# Tuning an antibody against a bacterial acylphosphatase

The target is acylphosphatase from Niastella yeongjuensis, possibly a single domain of the full protein. The binding site spans a helix, neighbouring strands and nearby loops.

Target sequence: MEQTISITVIGLVQGVYYRQSTKEKALELGISGIVKNLPNGNVHILATGTAHQLDELVHWCKQGPPHAKVNSVNVEPMEKQVFMSFVIQRS

The starting binder, an antibody Fv: VH: QVQLVQSGAEVQKPGASVKVSCKASGYTSTSIAINWVRQATGQGLEWMGWMELNEDKTGYAQKFQGRVTLTRNTSISTAYMELTSLRSEDTAVYYCATSYLYLSFNQSGFYYWGQGTLVTVSS VL: DIQLTQSPSSLSASVGDSVTITCRASQGTSGYVAWYQQRPGKVPEVLIYATSFLESGVPSRFSGSGSGTDFTLTISSLQPEDVATYYCQKGSGNTWTFGQGTRLEIK

Modelled complex:
């Protein structure tokens, strides 16, 4: 039972190891998808996994790595997408 | 996968209290809430409240505020629902059901349900 | 707490019919609706999550839609095993509400 969500992380979240830490956490949870920096300073994630796995990822995103300051985490459902692994997407 | 096993049926008199248990197994998340839902015979589902299994956080439906107390014992993965000042209209099957904290308010419903506990209130 | 009102409260339809059940929230909030099927003598099961997404293993004849205060569940090509009571559910803040249910029978 896998589903896909879009996660937008708002705050001081670029240049603080957020994308790499997200990749590490997603792989630990068994989640596939992508993470990228947005031009507006936010971080965007597309993640596919079970509801349990995705709930844990969203929980982690609210804290992030030690130097991040997360103001909010917005989650939206999406049509299921298949990813080979979890990767950092350059923009 | 996740299993919820509830305590057995209860018969109580008006004015008494009842405490129903819900033992959870098969989950690894710290982000799971136990919800309590009741259903009188031939009637609809009525949400009563929720409690986080691993933290002391609860929420209650307005209708039940003051009569329902939700507690937990994390060492045995068990949630409890206590309903006081019982009336005949409290006769119902009481369910526990899981939700995810960070996903559930935006995305999903209650995925795993206990078998239900019949509570009968009669004079 | 919000209130959810389902329509109709009960309905009777034939195999192969298309039926629609509506769920109206007492006020518009952001968020999604889940739909449940409860077969006689069974515990409720999720059919639809996030308003329009089918739970795994749910037949494609079930579909959900809606936004704001108005949400629908549609069953196209009704089958005998669809005899059940259907509930909508919505969250608001830290609380949840179920609709009163819609009982579906096959005539």
């Amino acid at each position: 039972m896998e589903q896909t969500i879009s996660i937008t992380v708002i705050g001081l979240v670029q240049g603080v190891y957020y994308r790499q830490s997200t990749k590490e956490k997603a792989l630990e949870l068994g989640i596939s998808g992508i993470v990228k920096n947005l031009p507006n300073g936010n971080v965007h994630i597309l993640a596919t996994g079970t509801a349990h796995q995705l709930d844990e990822l969203v929980h982690w995103c609210k804290q992030g790595p030690p130097h991040a300051k997360v103001n909010s985490v917005n989650v939206e459902p999406m049509e299921k997408q298949v990813f080979m692994s979890f990767v950092i997407q350059r923009s | 996968q996740v299993q919820l096993v509830q305590s057995g049926a209860e018969v109580q008199k008006p004015g008494a209290s009842v405490k129903v248990s819900c033992k959870a197994s098969g989950y690894t998340s710290t982000s799971i809430a136990i919800n309590w839902v009741r259903q009188a015979t031939g009637q609809g589902l009525e949400w009563m409240g929720w409690m986080e299994l691993n933290e002391d956080k609860t929420g209650y439906a307005q209708k039940f505020q003051g009569r329902v107390t939700l507690t937990r014992n994390t060492s045995i993965s068990t949630a409890y629902m206590e309903l006081t000042s019982l009336r005949s209209e409290d006769t119902a099957v009481y369910y526990c059901a899981t939700s995810y904290l960070y996903l559930s308010f935006n995305q999903s419903g209650f995925y795993y349900w206990g078998q239900g506990t019949l509570v009968t209130v009669s004079s | 707490d919000i209130q959810l009102t389902q329509s109709p409260s009960s309905l009777s339809a034939s195999v192969g019919d298309s039926v629609t059940i509506t769920c109206r929230a007492s006020q518009g909030t952001s968020g999604y609706v889940a739909w449940y099927q409860q077969r006689p003598g069974k515990v409720p099961e999720v059919l639809i999550y996030a308003t329009s997404f089918l739970e795994s293993g749910v037949p494609s004849r079930f579909s959900g839609s809606g936004s704001g205060t108005d949400f629908t569940l549609t069953i196209s090509s009704l089958q005998p095993e669809d005899v059940a009571t259907y509930y909508c559910q919505k969250g608001s803040g830290n609380t949840w509400t179920f609709g009163q249910g819609t009982r579906l029978e096959i005539k």

On the target, the helix presents A51, H52, D55, E56, V58, H59 and K62. The strands contribute Q3, I5 and V75 through P77, with M1, M78 and E79 in adjoining loops.

Binder residues are marked HC (heavy chain) or LC (light chain), and target residues have no prefix. Numbering is sequential along each chain. Each variant is compared with the reference, the best design so far. All structures and shifts in binding here are computed predictions, not measurements.

## 1. Would LC Y49I + LC F53G bind more weakly or more strongly than the starting design?

Far more weakly, the prediction says. In the starting design, framework residue LC Y49 rests against Q3, while LC F53 in CDR-L2 covers P77, M78 and E79. The variant cannot be placed reliably on the target. Losing aromatic surface is a plausible cause, though neither change is tested alone.

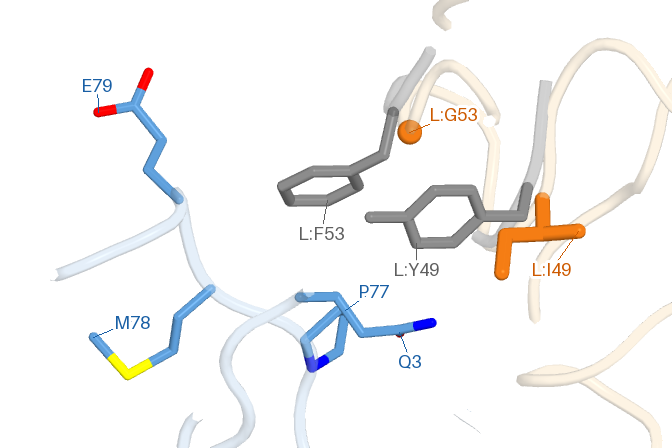
LC Y49I + LC F53G laid onto the reference pose near Q3, P77, M78 and E79, with old side chains gray, new ones orange and target residues blue. Here and below, any dashes link polar atoms that lie close in one sampled model; a bond that most other predictions lack is treated as absent in the text.

## 2. Is HC L103F a stronger binder than the reference?

No, it is predicted to be much weaker. HC L103, in CDR-H3, nestles against I5, A51 and D55, and its backbone hydrogen-bonds to D55. With phenylalanine, no dependable binding arrangement emerges. Both residues are hydrophobic, so the trouble may be fitting a larger, rigid ring between helix and strand.

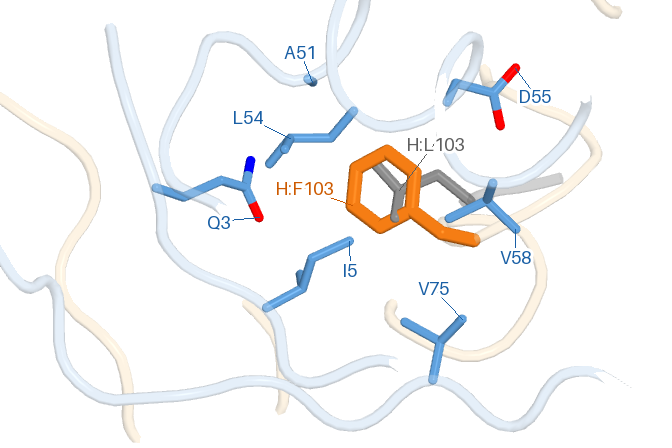
HC L103F among target residues including I5, A51, D55 and V58.

## 3. Does HC Y102L + HC L103F favour or disfavour complex formation?

It strongly disfavours it in the model. HC Y102 lies along the helix at D55, V58, H59 and K62, hydrogen-bonding to H59 and, through its backbone, to D55. Leucine lacks its ring and hydroxyl, and the variant's contacts are uncertain. Since HC L103F is already damaging alone, the cost of HC Y102L is unclear.

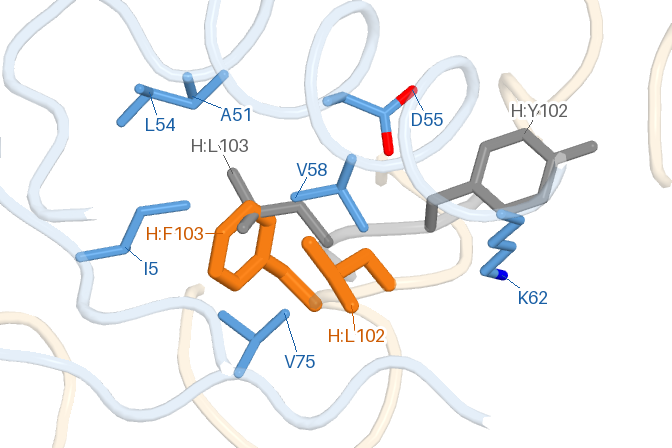
HC Y102L + HC L103F near I5, D55, V58 and K62.

## 4. Would HC Y102R weaken binding or strengthen it?

The expectation is a sharp weakening. Arginine might seem a natural partner for acidic D55, but the model settles on no trustworthy complex. The tyrosine's flat ring may suit this helix surface better than a flexible, charged chain.

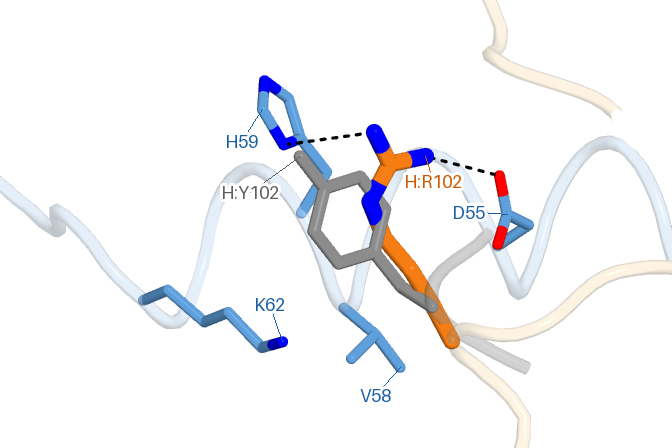
HC Y102R beside D55, V58, H59 and K62.

## 5. Does HC Y100S + HC Y102R bind more tightly than the reference?

No, its predicted binding is far weaker. HC Y100 leans on A51, H52 and D55, so this variant removes both tyrosines from the helix face, and its position is unresolved. The arginine alone could account for the result, leaving little to conclude about serine.

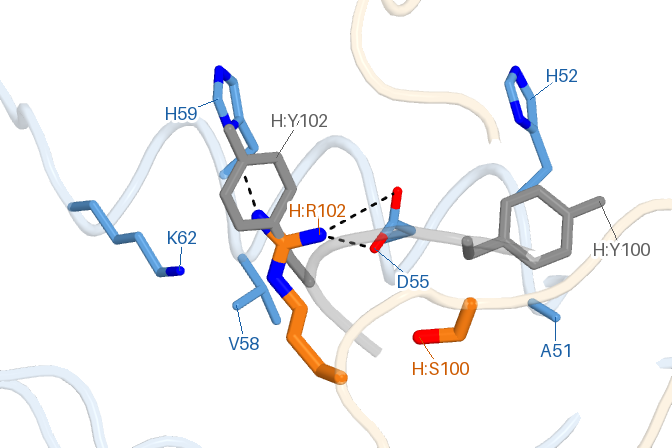
HC Y100S + HC Y102R along target residues including A51, H52, D55 and H59.

## 6. Is complex formation favoured or disfavoured by HC S104P?

Favoured, according to the prediction. HC S104 in CDR-H3 has no lasting contact with the target, whereas proline sits against V75. Its nonpolar ring suits valine, and its restricted backbone may also steady the loop. This variant becomes the reference, carrying HC S104P forward.

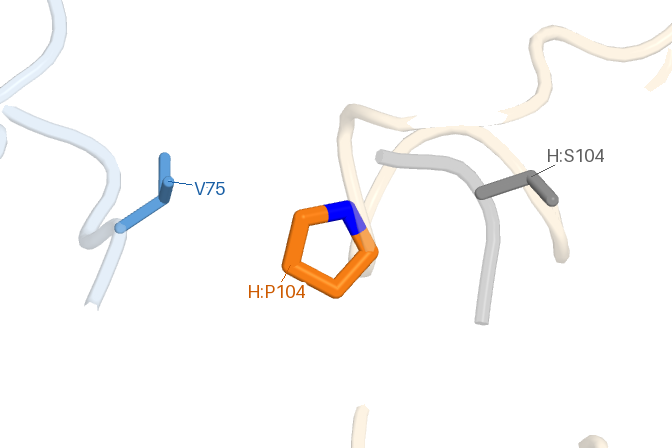
HC S104P beside V75, with the old binder laid onto the new pose.

## 7. Would LC Y32M + LC A50N bind more weakly or more strongly?

Much more weakly, as modelled. LC Y32 in CDR-L1 and LC A50 in CDR-L2 both touch P77, and replacing them leaves no convincing complex. Aromatic rings often stack well on proline. Methionine gives up that option, while asparagine brings a larger, polar group to a nonpolar contact, so either could be responsible.

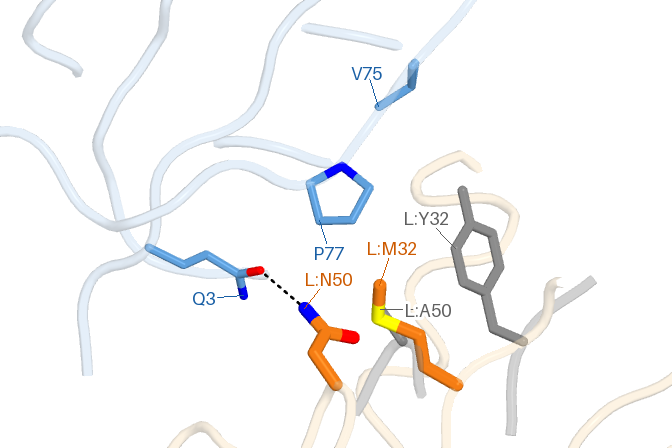
LC Y32M + LC A50N near Q3, V75 and P77.

## 8. Is HC F105W + LC F53I a stronger binder than the reference?

No, the two are predicted to be about equal. HC F105 in CDR-H3 contacts I5 and P77; tryptophan keeps these, reaches V75 and E76, and hydrogen-bonds to Q3. LC I53 retains P77 and M78 but lets go of E79.

Nearby, HC L103 trades A51 for I5, V58 and V75, while HC P104 loses V75. Gains and losses may cancel, and neither change is kept.

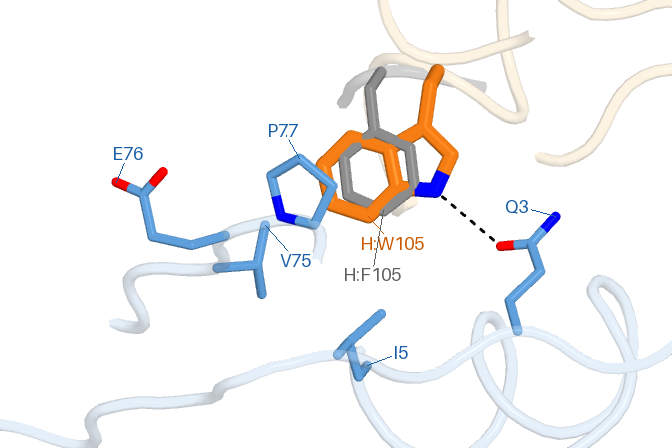
HC F105W with Q3, I5, V75, E76 and P77.

## 9. Does HC P104L + LC S56Y favour or disfavour the complex?

The computed complex is heavily disfavoured. In the reference, HC P104 meets V75 and LC S56 in CDR-L2 meets M1; where their replacements sit is uncertain. Leucine remains nonpolar but releases proline's backbone constraint. That may matter, although the bulky tyrosine could also be at fault.

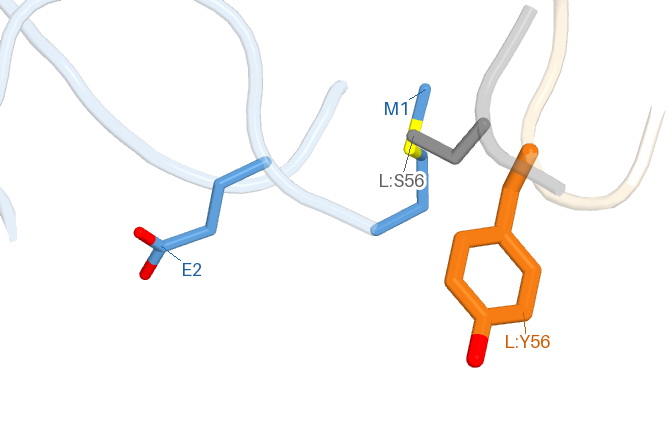
LC S56Y next to M1 and E2.

## 10. Would HC S31H + HC Y102M loosen binding or tighten it?

It is expected to loosen it. HC S31 in CDR-H1 only grazes D55 and E56, whereas histidine contacts H59 and hydrogen-bonds to it. HC M102 preserves the tyrosine's contacts in the current reference, and HC Y111 gains a hydrogen bond to Q3.

However, the HC L103 backbone loses its hydrogen bond to D55. That bond may be worth more than the additions.

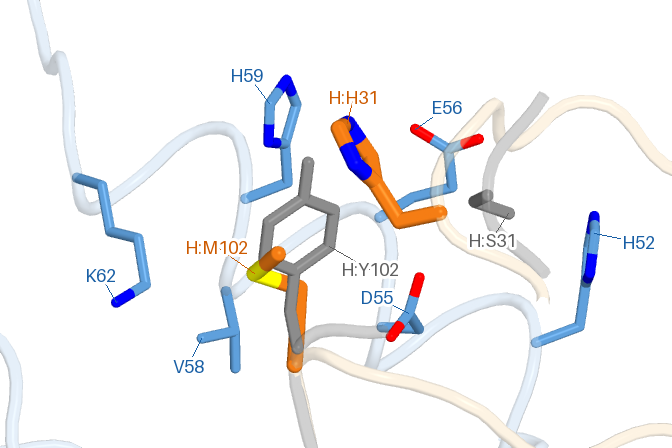
HC S31H + HC Y102M facing target residues including D55, E56, H59 and K62.

## 11. With HC P104 in place, does HC Y102R make a stronger binder?

No, it is again predicted to be far weaker. This time the contacts can be read: arginine loses K62 but forms a salt bridge with D55 and a hydrogen bond to H59. HC N106 and HC Y111 gain hydrogen bonds to Q3, as does LC S56 to the E2 backbone.

Meanwhile, HC L103 loses its backbone bond to D55, and HC P104 leaves V75. An attractive charge pair apparently cannot make up for a less well seated loop.

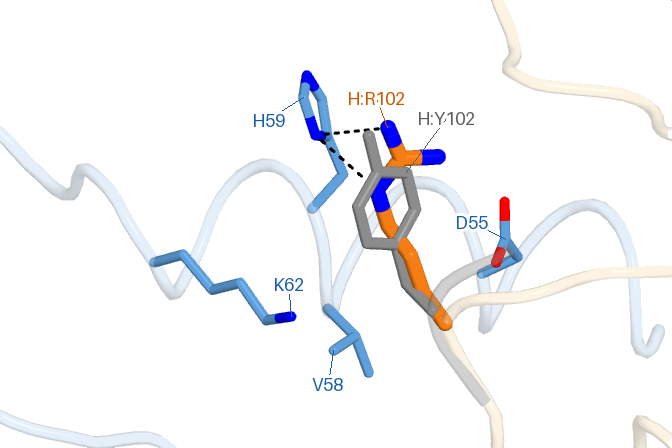
HC Y102R with D55, V58, H59 and K62.

## 12. Is complex formation favoured or disfavoured by HC Y100P + HC Q107L?

Strongly favoured, the model predicts. HC P100 keeps the tyrosine's contact with D55 but gives up A51 and H52. Further along CDR-H3, HC Q107 has no consistent partner, whereas leucine settles against I5, V75 and P77 and hydrogen-bonds through its backbone to Q3.

In CDR-H1, the HC T28 backbone gains a hydrogen bond to H52, and HC T30 gains one to E56. HC L103 swaps A51 for V58, while HC Y102 loses V58 and K62.

Leucine plausibly covers a hydrophobic patch while proline reshapes the loop, but their contributions cannot be separated. Both join HC S104P in the new reference.

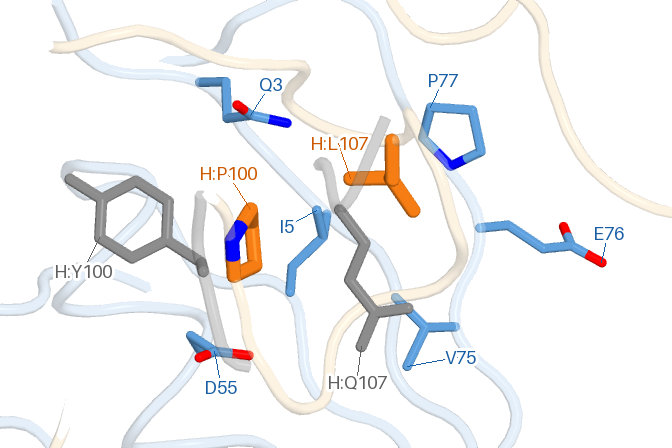
HC Y100P + HC Q107L near Q3, I5, D55, V75 and P77, with the old binder laid onto the new pose.

## 13. Would LC E55Y bind more weakly or more strongly than the reference?

Probably neither; predicted binding is roughly equal. LC E55 in CDR-L2 touches M1, and tyrosine keeps that contact while adding a hydrogen bond to Q3. The new bond may simply replace one with water. The reference stays as it is.

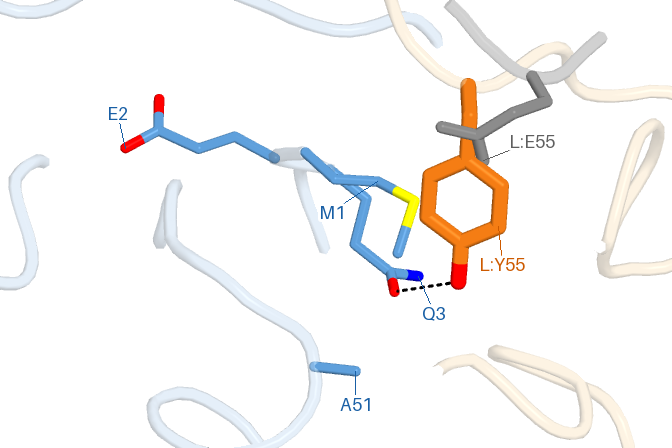
LC E55Y near M1, E2, Q3 and A51.

## 14. Is HC P104S + HC L107S a stronger binder?

No, computed binding is much weaker. Neither serine holds a steady contact, so the packing against I5, V75 and P77 from these positions disappears, along with HC L107's backbone bond to Q3. Hydrogen bonds from HC T28 to H52 and HC S108 to Q3 also go, although HC L103 picks up A51 and L54. Small polar side chains seem poorly matched to this nonpolar patch.

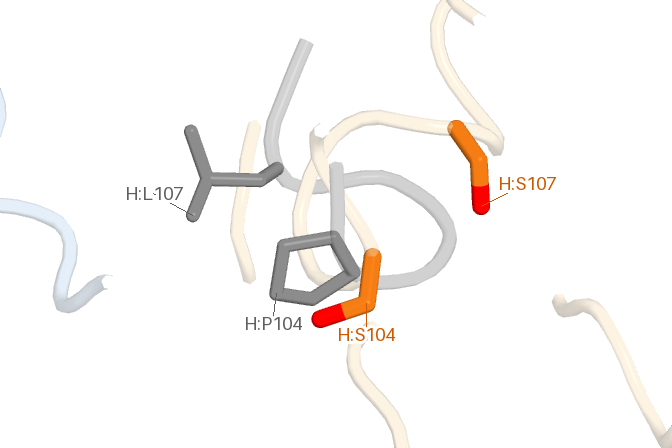
HC P104S + HC L107S, with the old binder laid onto the new pose and no target residue close enough to draw.

## 15. Does HC L103V + HC Y112S favour or disfavour complex formation?

It is predicted to disfavour it greatly. The shorter HC V103 retains V58 and the backbone bond to D55, but no longer packs against D55. HC Y112, at the end of CDR-H3, just brushes T50, and serine has no stable contact.

HC L107 also loses its backbone bond to Q3, while LC E55 gains a hydrogen bond there and LC S56 meets M1. These modest shifts do not fully explain so large a drop.

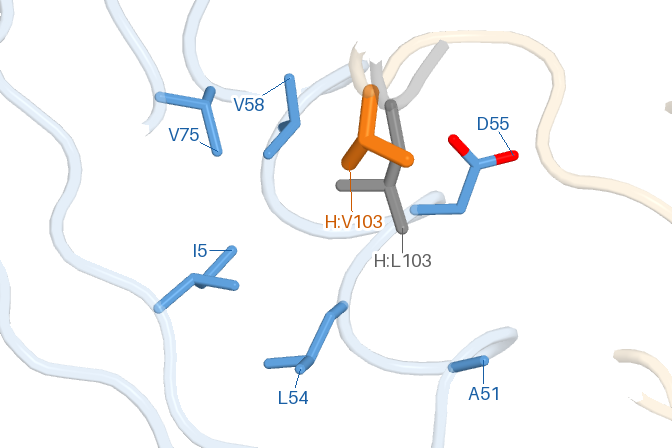
HC L103V among I5, A51, L54, D55, V58 and V75.

## What does this target want from a binder?

The best design overall is variant 12, carrying HC Y100P + HC S104P + HC Q107L. It is predicted to bind far better than the starting design, and its interface is modelled with confidence.

Final sequence: VH: QVQLVQSGAEVQKPGASVKVSCKASGYTSTSIAINWVRQATGQGLEWMGWMELNEDKTGYAQKFQGRVTLTRNTSISTAYMELTSLRSEDTAVYYCATSPLYLPFNLSGFYYWGQGTLVTVSS VL: DIQLTQSPSSLSASVGDSVTITCRASQGTSGYVAWYQQRPGKVPEVLIYATSFLESGVPSRFSGSGSGTDFTLTISSLQPEDVATYYCQKGSGNTWTFGQGTRLEIK

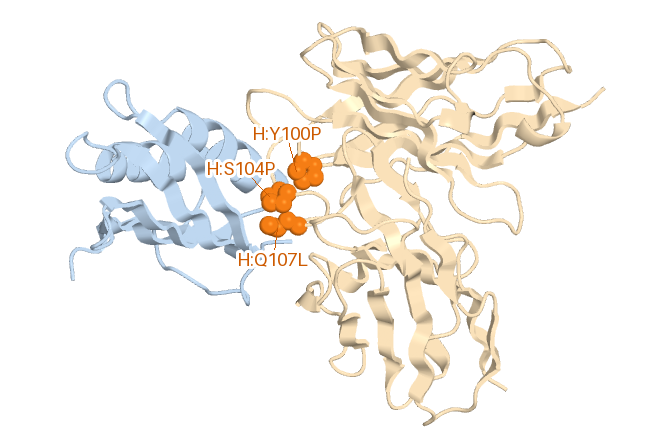
The whole final complex, with the target pale blue, the binder pale orange and side chains that differ from the start as orange spheres.

The predictions favour a CDR-H3 that bridges helix and strands. On the helix, D55 hydrogen-bonds to the backbones of HC L101, HC Y102 and HC L103, with HC P100 packed alongside. Among the residues tried, tyrosine is preferred at HC 102 and leucine at HC 103. Small polar HC T28 and HC T30 add hydrogen bonds to H52 and E56.

On the strands, the predictions favour nonpolar cover: proline at HC 104 against V75, and leucine at HC 107, introduced together with HC P100, across I5, V75 and P77. LC Y32, LC A50 and LC F53 surround P77, while LC Y49 meets Q3. Isoleucine is tolerated at LC 53, at least alongside HC F105W.

The predictions argue against arginine at HC 102, phenylalanine at HC 103, serines over the hydrophobic patch and stripping back the light chain's aromatic surface. Extra polar contacts alone bring no reliable gain, and variants that add them while losing the bond between the HC L103 backbone and D55 fare worse.